Q: A tryptophan sits on the strand where this target, a DUF3710 domain-containing protein, meets a 79-residue minibinder.

The target: MLLTDASEPRALRLDIGAATAGAAPAVTVEAVDGDRSWTLTAPVLTVEEATELAAWLAGLAGDLTLGADEWAALTFTEPVLSLSGRRIPGGGVEVRVAVLGMRAPGAPPGDTTDVVVGLRLTDEDVRDAAVALAGEAARRS

The starting binder: MTLTIVYNVVDPDLEEWYDEFLEKVREVVRENGGEVTRAELEPVPGSPRLRFIVDLRMRELSGEIELRIIARIRDLLRR

Computed backbone of the complex, before any changes:
């Protein structure tokens, strides 16, 4: 899936790779914030967890029950991937993605950065990302 | 501002030291200008996993504050 900020040069990509027999799929996360970028490739999500994340994202789009001061977060811990979201007054959602242990281009092995990227998204962007992620999860189940 | 965090926890050993864990979580949240208003630990049906659910009331919730809380709680979970 791809989450792209509506106006700022910020984005998050999360792709589910092919599973090896008996192993969780390799998941690639790429974060971009202006001229900075980071990547992580690890078994961040099982197929079941990716399905849960897709449903969670779909639930944020058009959710009239969350106030602008109410954040809801879904956090996975091995390694940490956390998404939080709130409603923006006037429409859309703000999503924060936090990932521990990412690597900048050219960083030595073991030289990692904990990253948070805040993204302003339309409801359509969130629904499209949820559908894309659900499709990736379904192809791996 | 409020924040509800749902953690999936793989290791059920957390039940054995949950009171100590939760007190440390309360300390982390207080250090970052907040309060734990509710916390719950529940089994995941059909799984060895536990789910930790925590509700926070925060004076301020920047991305940096959120990341610090999440990272500190992950460190506690890796006891």
């Amino acid at each position: 899936m791809l989450l792209t900020d509506a106006s700022e040069p910020r984005a998050l990509r999360l792709d589910i790779g092919a599973a090896t027999a008996g192993a969780a799929p390799a998941v690639t996360v790429e974060a971009v914030d202006g001229d900075r970028s980071w990547t992580l490739t690890a078994p961040v999500l099982t197929v079941e967890e990716a399905t849960e994340l897709a449903a969670w994202l779909a639930g944020l789009a058009g959710d009239l029950t969350l106030g602008a001061d109410e954040w809801a977060a879904l956090t996975f811990t091995e390694p940490v991937l956390s998404l939080s979201g709130r409603r923006i007054p006037g429409g859309g959602v703000e999503v924060r993605v936090a990932v521990l242990g990412m690597r900048a281009p050219g960083a030595p092995p073991g030289d990692t950065t904990d990253v948070v990227v805040g993204l302003r998204l339309t409801d359509e962007d969130v629904r499209d990302a949820a559908v894309a992620l659900a499709g990736e999860a379904a192809r791996r189940s | 501002m409020t924040l509800t965090i749902v953690y999936n926890v793989v290791d059920p050993d957390l039940e054995e030291w949950y009171d100590e864990f939760l007190e440390k979580v309360r300390e982390v949240v207080r250090e970052n200008g907040g309060e734990v208003t509710r916390a719950e630990l529940e089994p995941v049906p059909g799984s060895p996993r536990l789910r930790f659910i925590v509700d926070l009331r925060m004076r301020e919730l920047s991305g940096e504050i959120e990341l610090r809380i999440i990272a500190r709680i992950r460190d506690l979970l890796r006891r």

How do they fit together?

A: Every structure and binding change here is a computed prediction, not an observation. The binder's first strand pairs backbone to backbone with target D69, W71, A73 and T75. Its second helix lies across the target's sheet, where binder L67 meets target L100, D114 and V116.

Q: After Y7W and E66Y, how well does it bind?

A: Probably far better, so this design becomes the incumbent, the base for further substitutions. W7 keeps the old contacts with target T75 and T77. E66 had a hydrogen bond to target S84 and a salt bridge to R96; Y66 hydrogen-bonds to target S82 and the S84 backbone while lying against R96, A98 and V116. A ring with a polar tip plausibly suits this mixed surface, though neither substitution is tested alone.

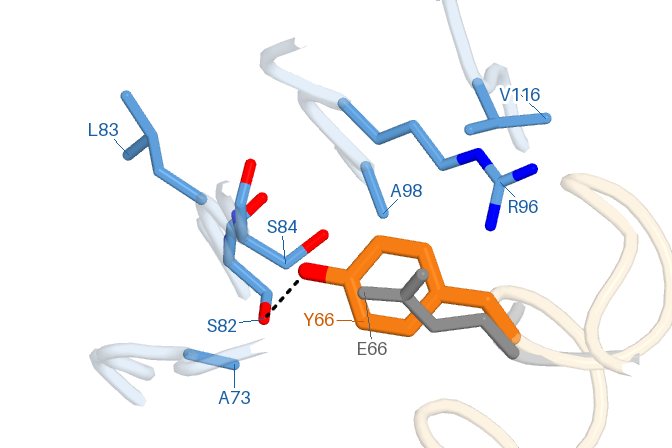
E66Y, old side chain gray and new orange, with target S82, S84, R96, A98 and V116 in blue. Here and below, any dashes link polar atoms that lie close in one sampled model; the text counts only contacts that most of the models share.

Q: Do W7M and L61M make it a weaker binder?

A: Yes, far weaker in the prediction. W7 rested on target T75 and T77, and L61 on target W71. The variant has no reliable placement, so contacts cannot explain the loss.

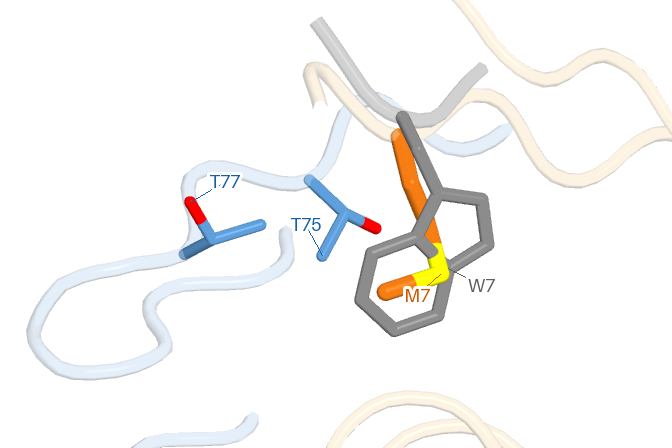
W7M, laid onto the earlier pose, beside target T75 and T77.

Q: What would you anticipate from V6L, E64K, L67M and R74Q?

A: A steep predicted decline. In the incumbent, V6 touches target L74, E64 grazes target V116, L67 covers target D114 to V116, and R74 reaches target V80 and L100. Where their replacements sit is uncertain.

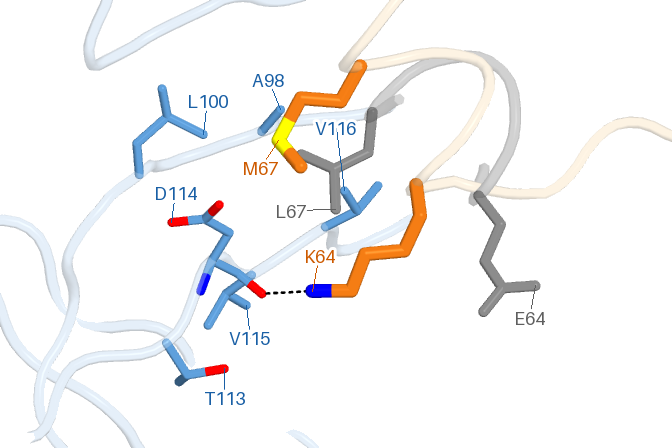
L67M and E64K near target D114, V115 and V116.

Q: Is V9L with Y66F an improvement or a regression?

A: A large regression, as modelled. L9, in a loop, leans more on target E49 than valine did. F66 still lies against target S82 and S84 but cannot hydrogen-bond to them, suggesting that the tyrosine hydroxyl matters, though V9L may contribute.

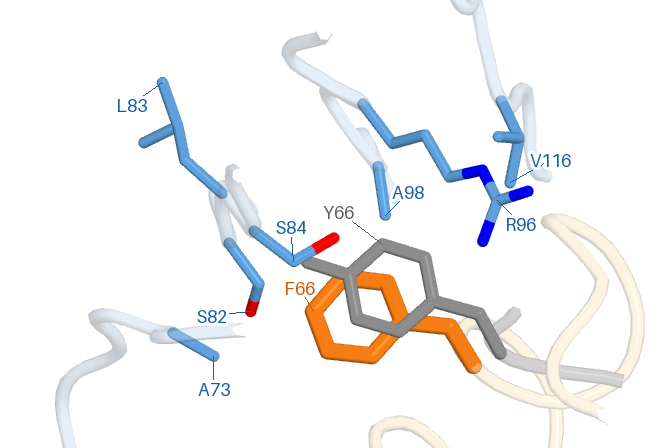
Y66F among target S82, S84 and A98.

Q: Are L61F, S62G, L67I and I70A likely to reinforce the interaction?

A: No, they are expected to undermine it badly. Loop residues L61 and S62 bordered target R96, while helix residues L67 and I70 met target V116 and S82 respectively. With no dependable structure, the cause stays open.

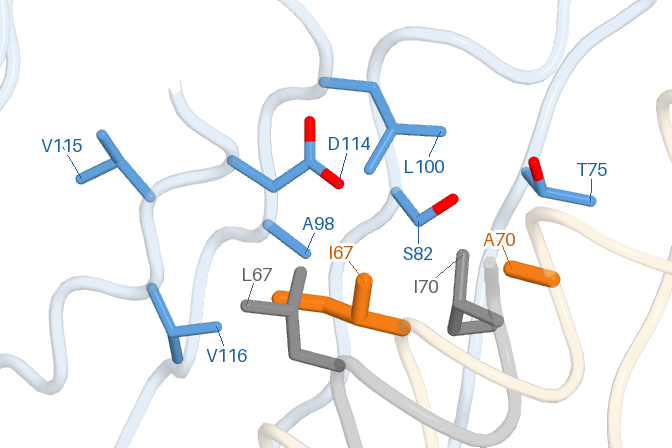
L67I and I70A near target S82, D114 and V116.

Q: How does it bind after R51Q, L67A, A71R and R78A?

A: Much less well, the prediction says, and the arrangement is unresolved. Possible costs include R51's salt bridge with target E52, L67's hydrophobic contact, and crowding where A71 met target L100. R78 only brushed target T77.

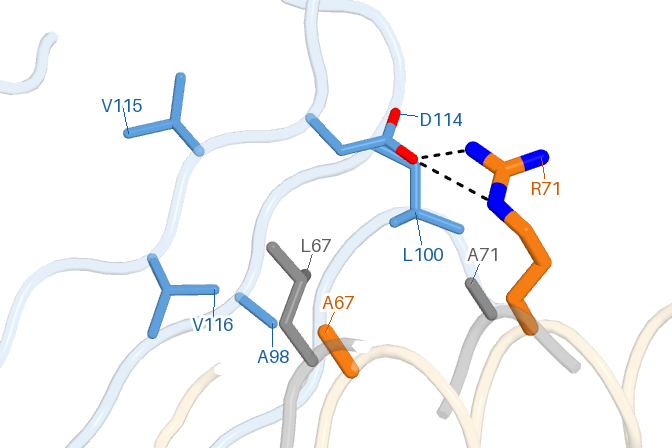
L67A and A71R near target L100, D114 and V116.

Q: Would L3M with W7F weaken binding?

A: Yes, predicted binding drops sharply. M3 keeps leucine's contact with target W71 and adds A73, but the smaller F7 no longer reaches target T77. Binder N8 also loses its hydrogen bond to target E49.

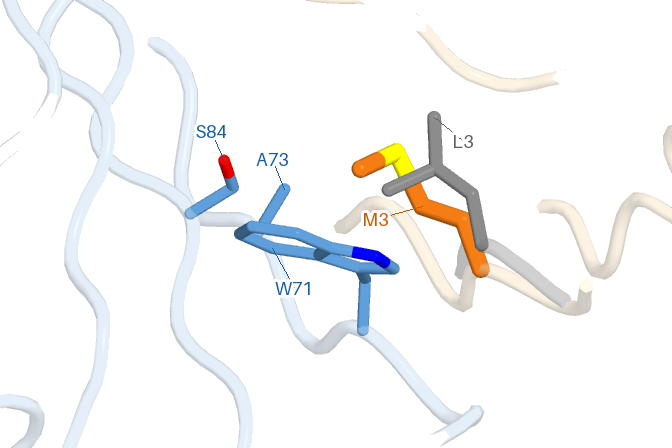
L3M beside target W71, A73 and S84.

Q: What should I expect from Y66E with L67F?

A: A large computed decline. E66 regains the salt bridge with target R96, and F67 takes over much of the tyrosine's surface, including target S82 and A98. That apparently does not compensate, and binder N8 loses its backbone pairing with target T75.

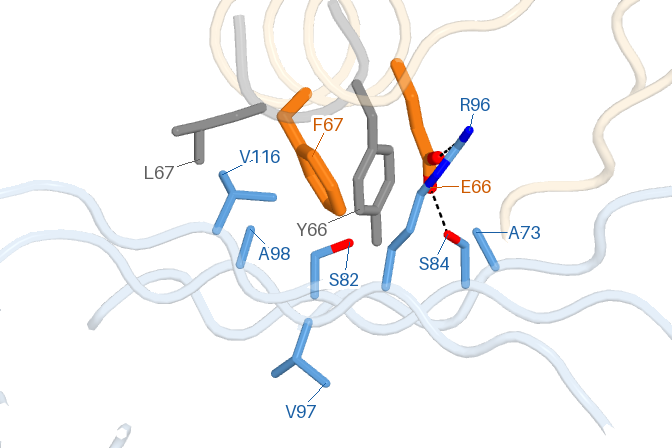
Y66E and L67F with target S82, S84, R96 and A98.

Q: Is W7H with V9Y a step forward or back?

A: A long step back in the model. Y9 settles against target E49, which valine only skimmed, but H7 gives up target T77. Binder Y66 also loses its bond to the target's S84 backbone.

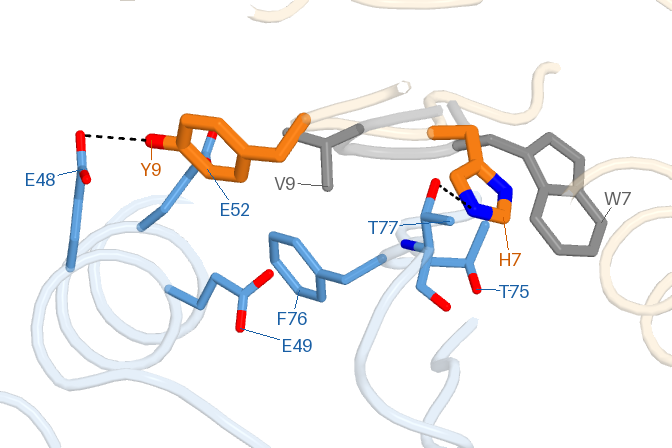
W7H and V9Y near target E49, T75 and T77.

Q: Might N8A and I70K reinforce the interaction?

A: No, it is predicted to suffer greatly, and no trustworthy pose emerges. Alanine cannot make N8's side-chain hydrogen bond to target E49, and lysine brings charge where I70 rested on target S82. Either could be responsible.

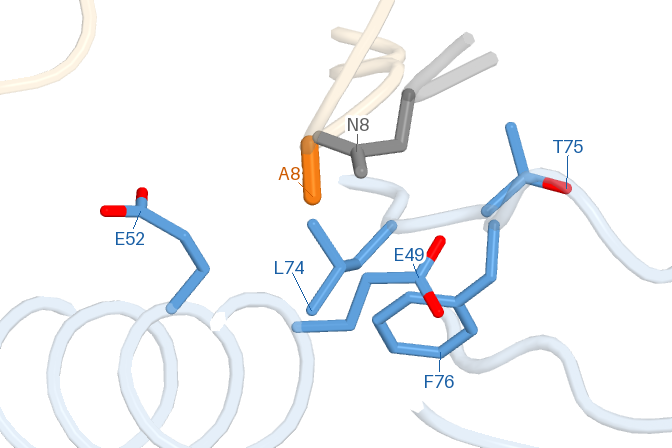
N8A beside target E49, T75 and F76.

Q: With V6I and Y66I, how well does it bind?

A: Far less well, by prediction. I6 preserves valine's strand pairing and contact with target L74. I66 touches target W71 and S84 without the tyrosine's hydrogen bonds, and the binder shifts, which points tentatively to position 66.

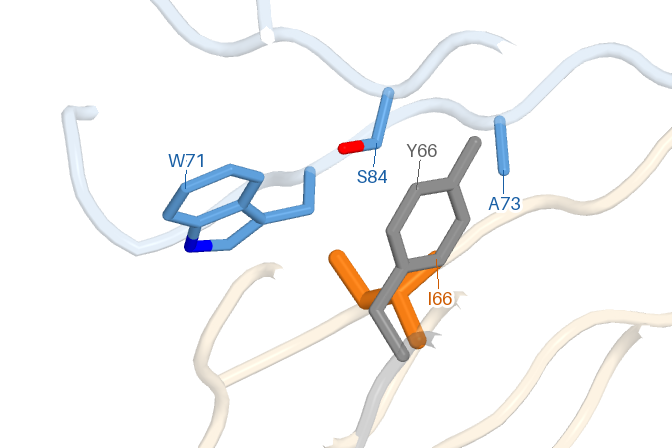
Y66I, with the old binder laid onto the new pose, near target W71, A73 and S84.

Q: Do T4I, I5M, E64F and Y66M make a weaker binder?

A: Yes, much weaker as computed. T4 and I5 lay along target A73, and E64 near target V116. Methionine lacks Y66's ring and hydroxyl, but the complex is too uncertain to assign blame.

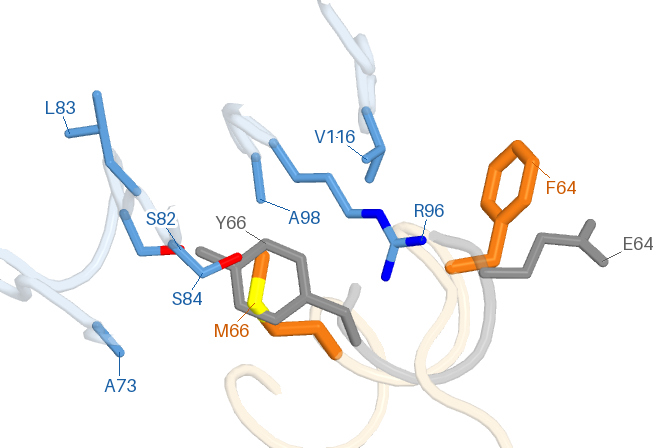
Y66M and E64F near target S82, R96 and V116.

Q: What outcome would you anticipate from V6I, E16D, G63E and A71I?

A: A predicted improvement, making this design the incumbent. I6 keeps valine's contacts, and position 16 still has no steady contact. Where glycine hardly touched, E63 lies against target R96 and V116 and hydrogen-bonds to the G118 backbone, despite the like charge of target E94 nearby. I71 retains target L100 and adds D114. The larger helix side chains may explain the gain, but none is isolated.

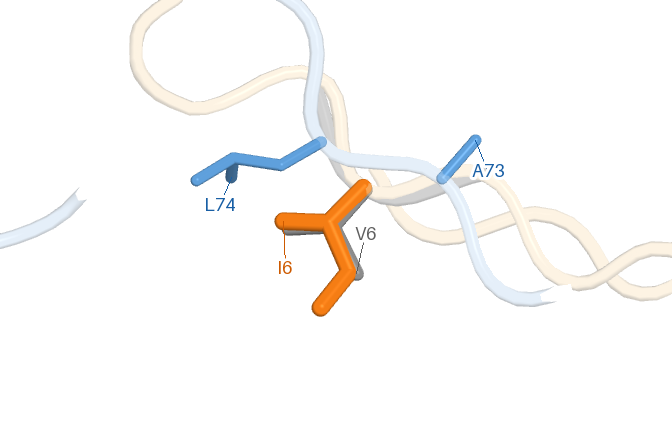
V6I beside target A73 and L74.

Q: Against that incumbent, are I6T, W7Y, E63G and Y66E an improvement or a regression?

A: A major predicted regression. T6 keeps the strand pairing, but Y7 misses target T77 and G63 loses the bond to target G118. E66 trades the ring's broad contact for the salt bridge with target R96.

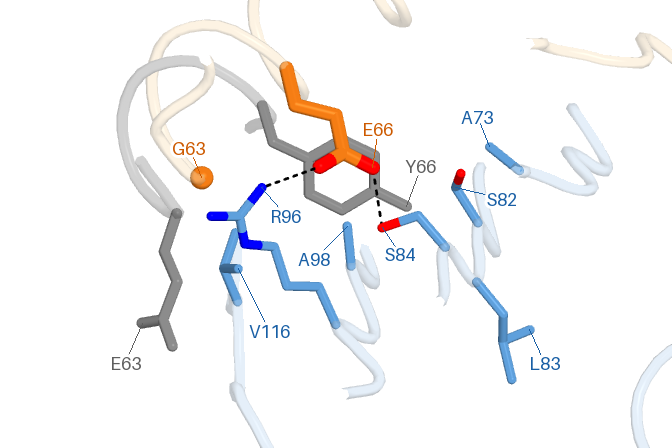
Y66E and E63G near target S84, R96 and V116.

Q: Are E15K, T37V, E63G and Y66W likely to strengthen the interaction?

A: No, the model has it greatly weakened. Binder positions 15 and 37 make no lasting contact. W66 spreads widely over the sheet but lacks tyrosine's hydrogen bonds to target S82, and G63 again drops target G118. Bulk alone seems insufficient.

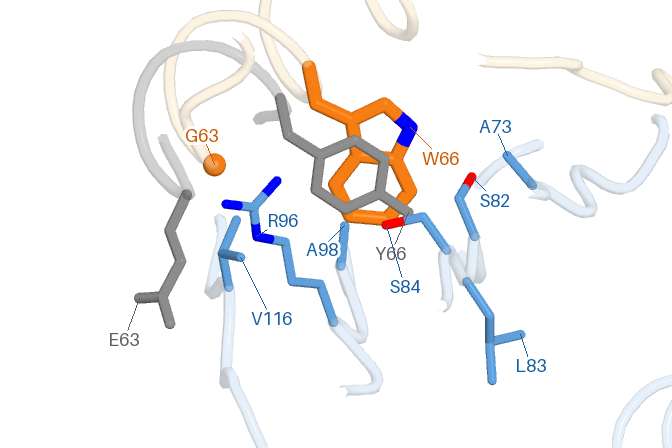
Y66W and E63G with target S82, R96, A98 and V116.

Q: After T4V, W7I, N8H and Y66D, how well does it bind?

A: It is expected to bind far less well. V4 keeps the backbone pairing, and H8 adds a hydrogen bond to target E49. However, I7 loses target T77, D66 holds only target S84, and the binder shifts, with E63 leaving target V116 and G118.

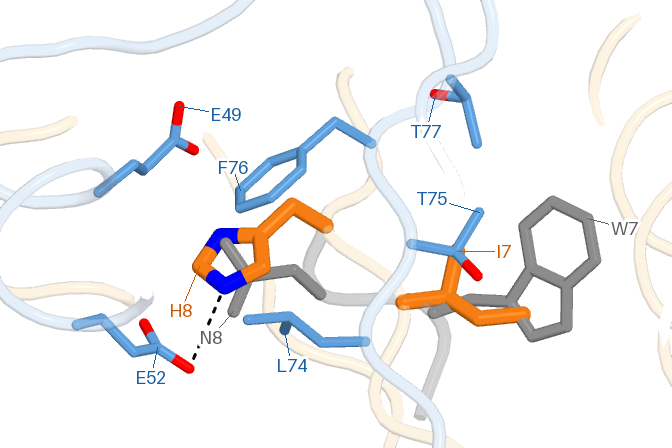
N8H and W7I near target E49, E52, T75 and T77.

Q: Which design comes out best overall?

A: The one carrying V6I, Y7W, E16D, G63E, E66Y and A71I, predicted to bind far better than the start, with a confidently modelled interface.

Its sequence: MTLTIIWNVVDPDLEDWYDEFLEKVREVVRENGGEVTRAELEPVPGSPRLRFIVDLRMRELSEEIYLRIIIRIRDLLRR

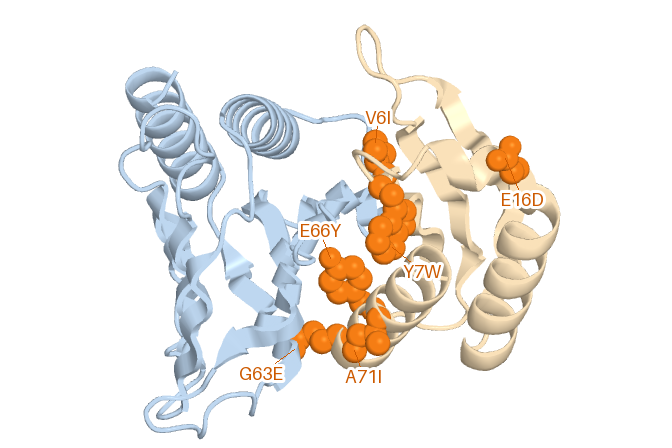
The final complex, target pale blue and binder pale orange, with side chains that differ from the start as orange spheres.

Q: What does this target want from a binder?

A: The predictions favor a strand whose positions 2, 4, 6 and 8 pair with the target backbone from D69 to T75. Valine or isoleucine fits at 6, tryptophan at 7 spans target T75 and T77, and binder N8 and R51 offer polar partners to target E52. Binder L3 and L61 rest against target W71.

On the helix, they favor tyrosine at 66, combining a ring against the sheet with hydrogen bonding to target S82. Around it, glutamate at 63 reaches the target backbone, and hydrophobic L67, I70 and I71 cover the sheet.

They disfavor designs that replace Y66, even with another aromatic, shrink W7 or swap L67. Those substitutions always come with others, so each preference remains an inference.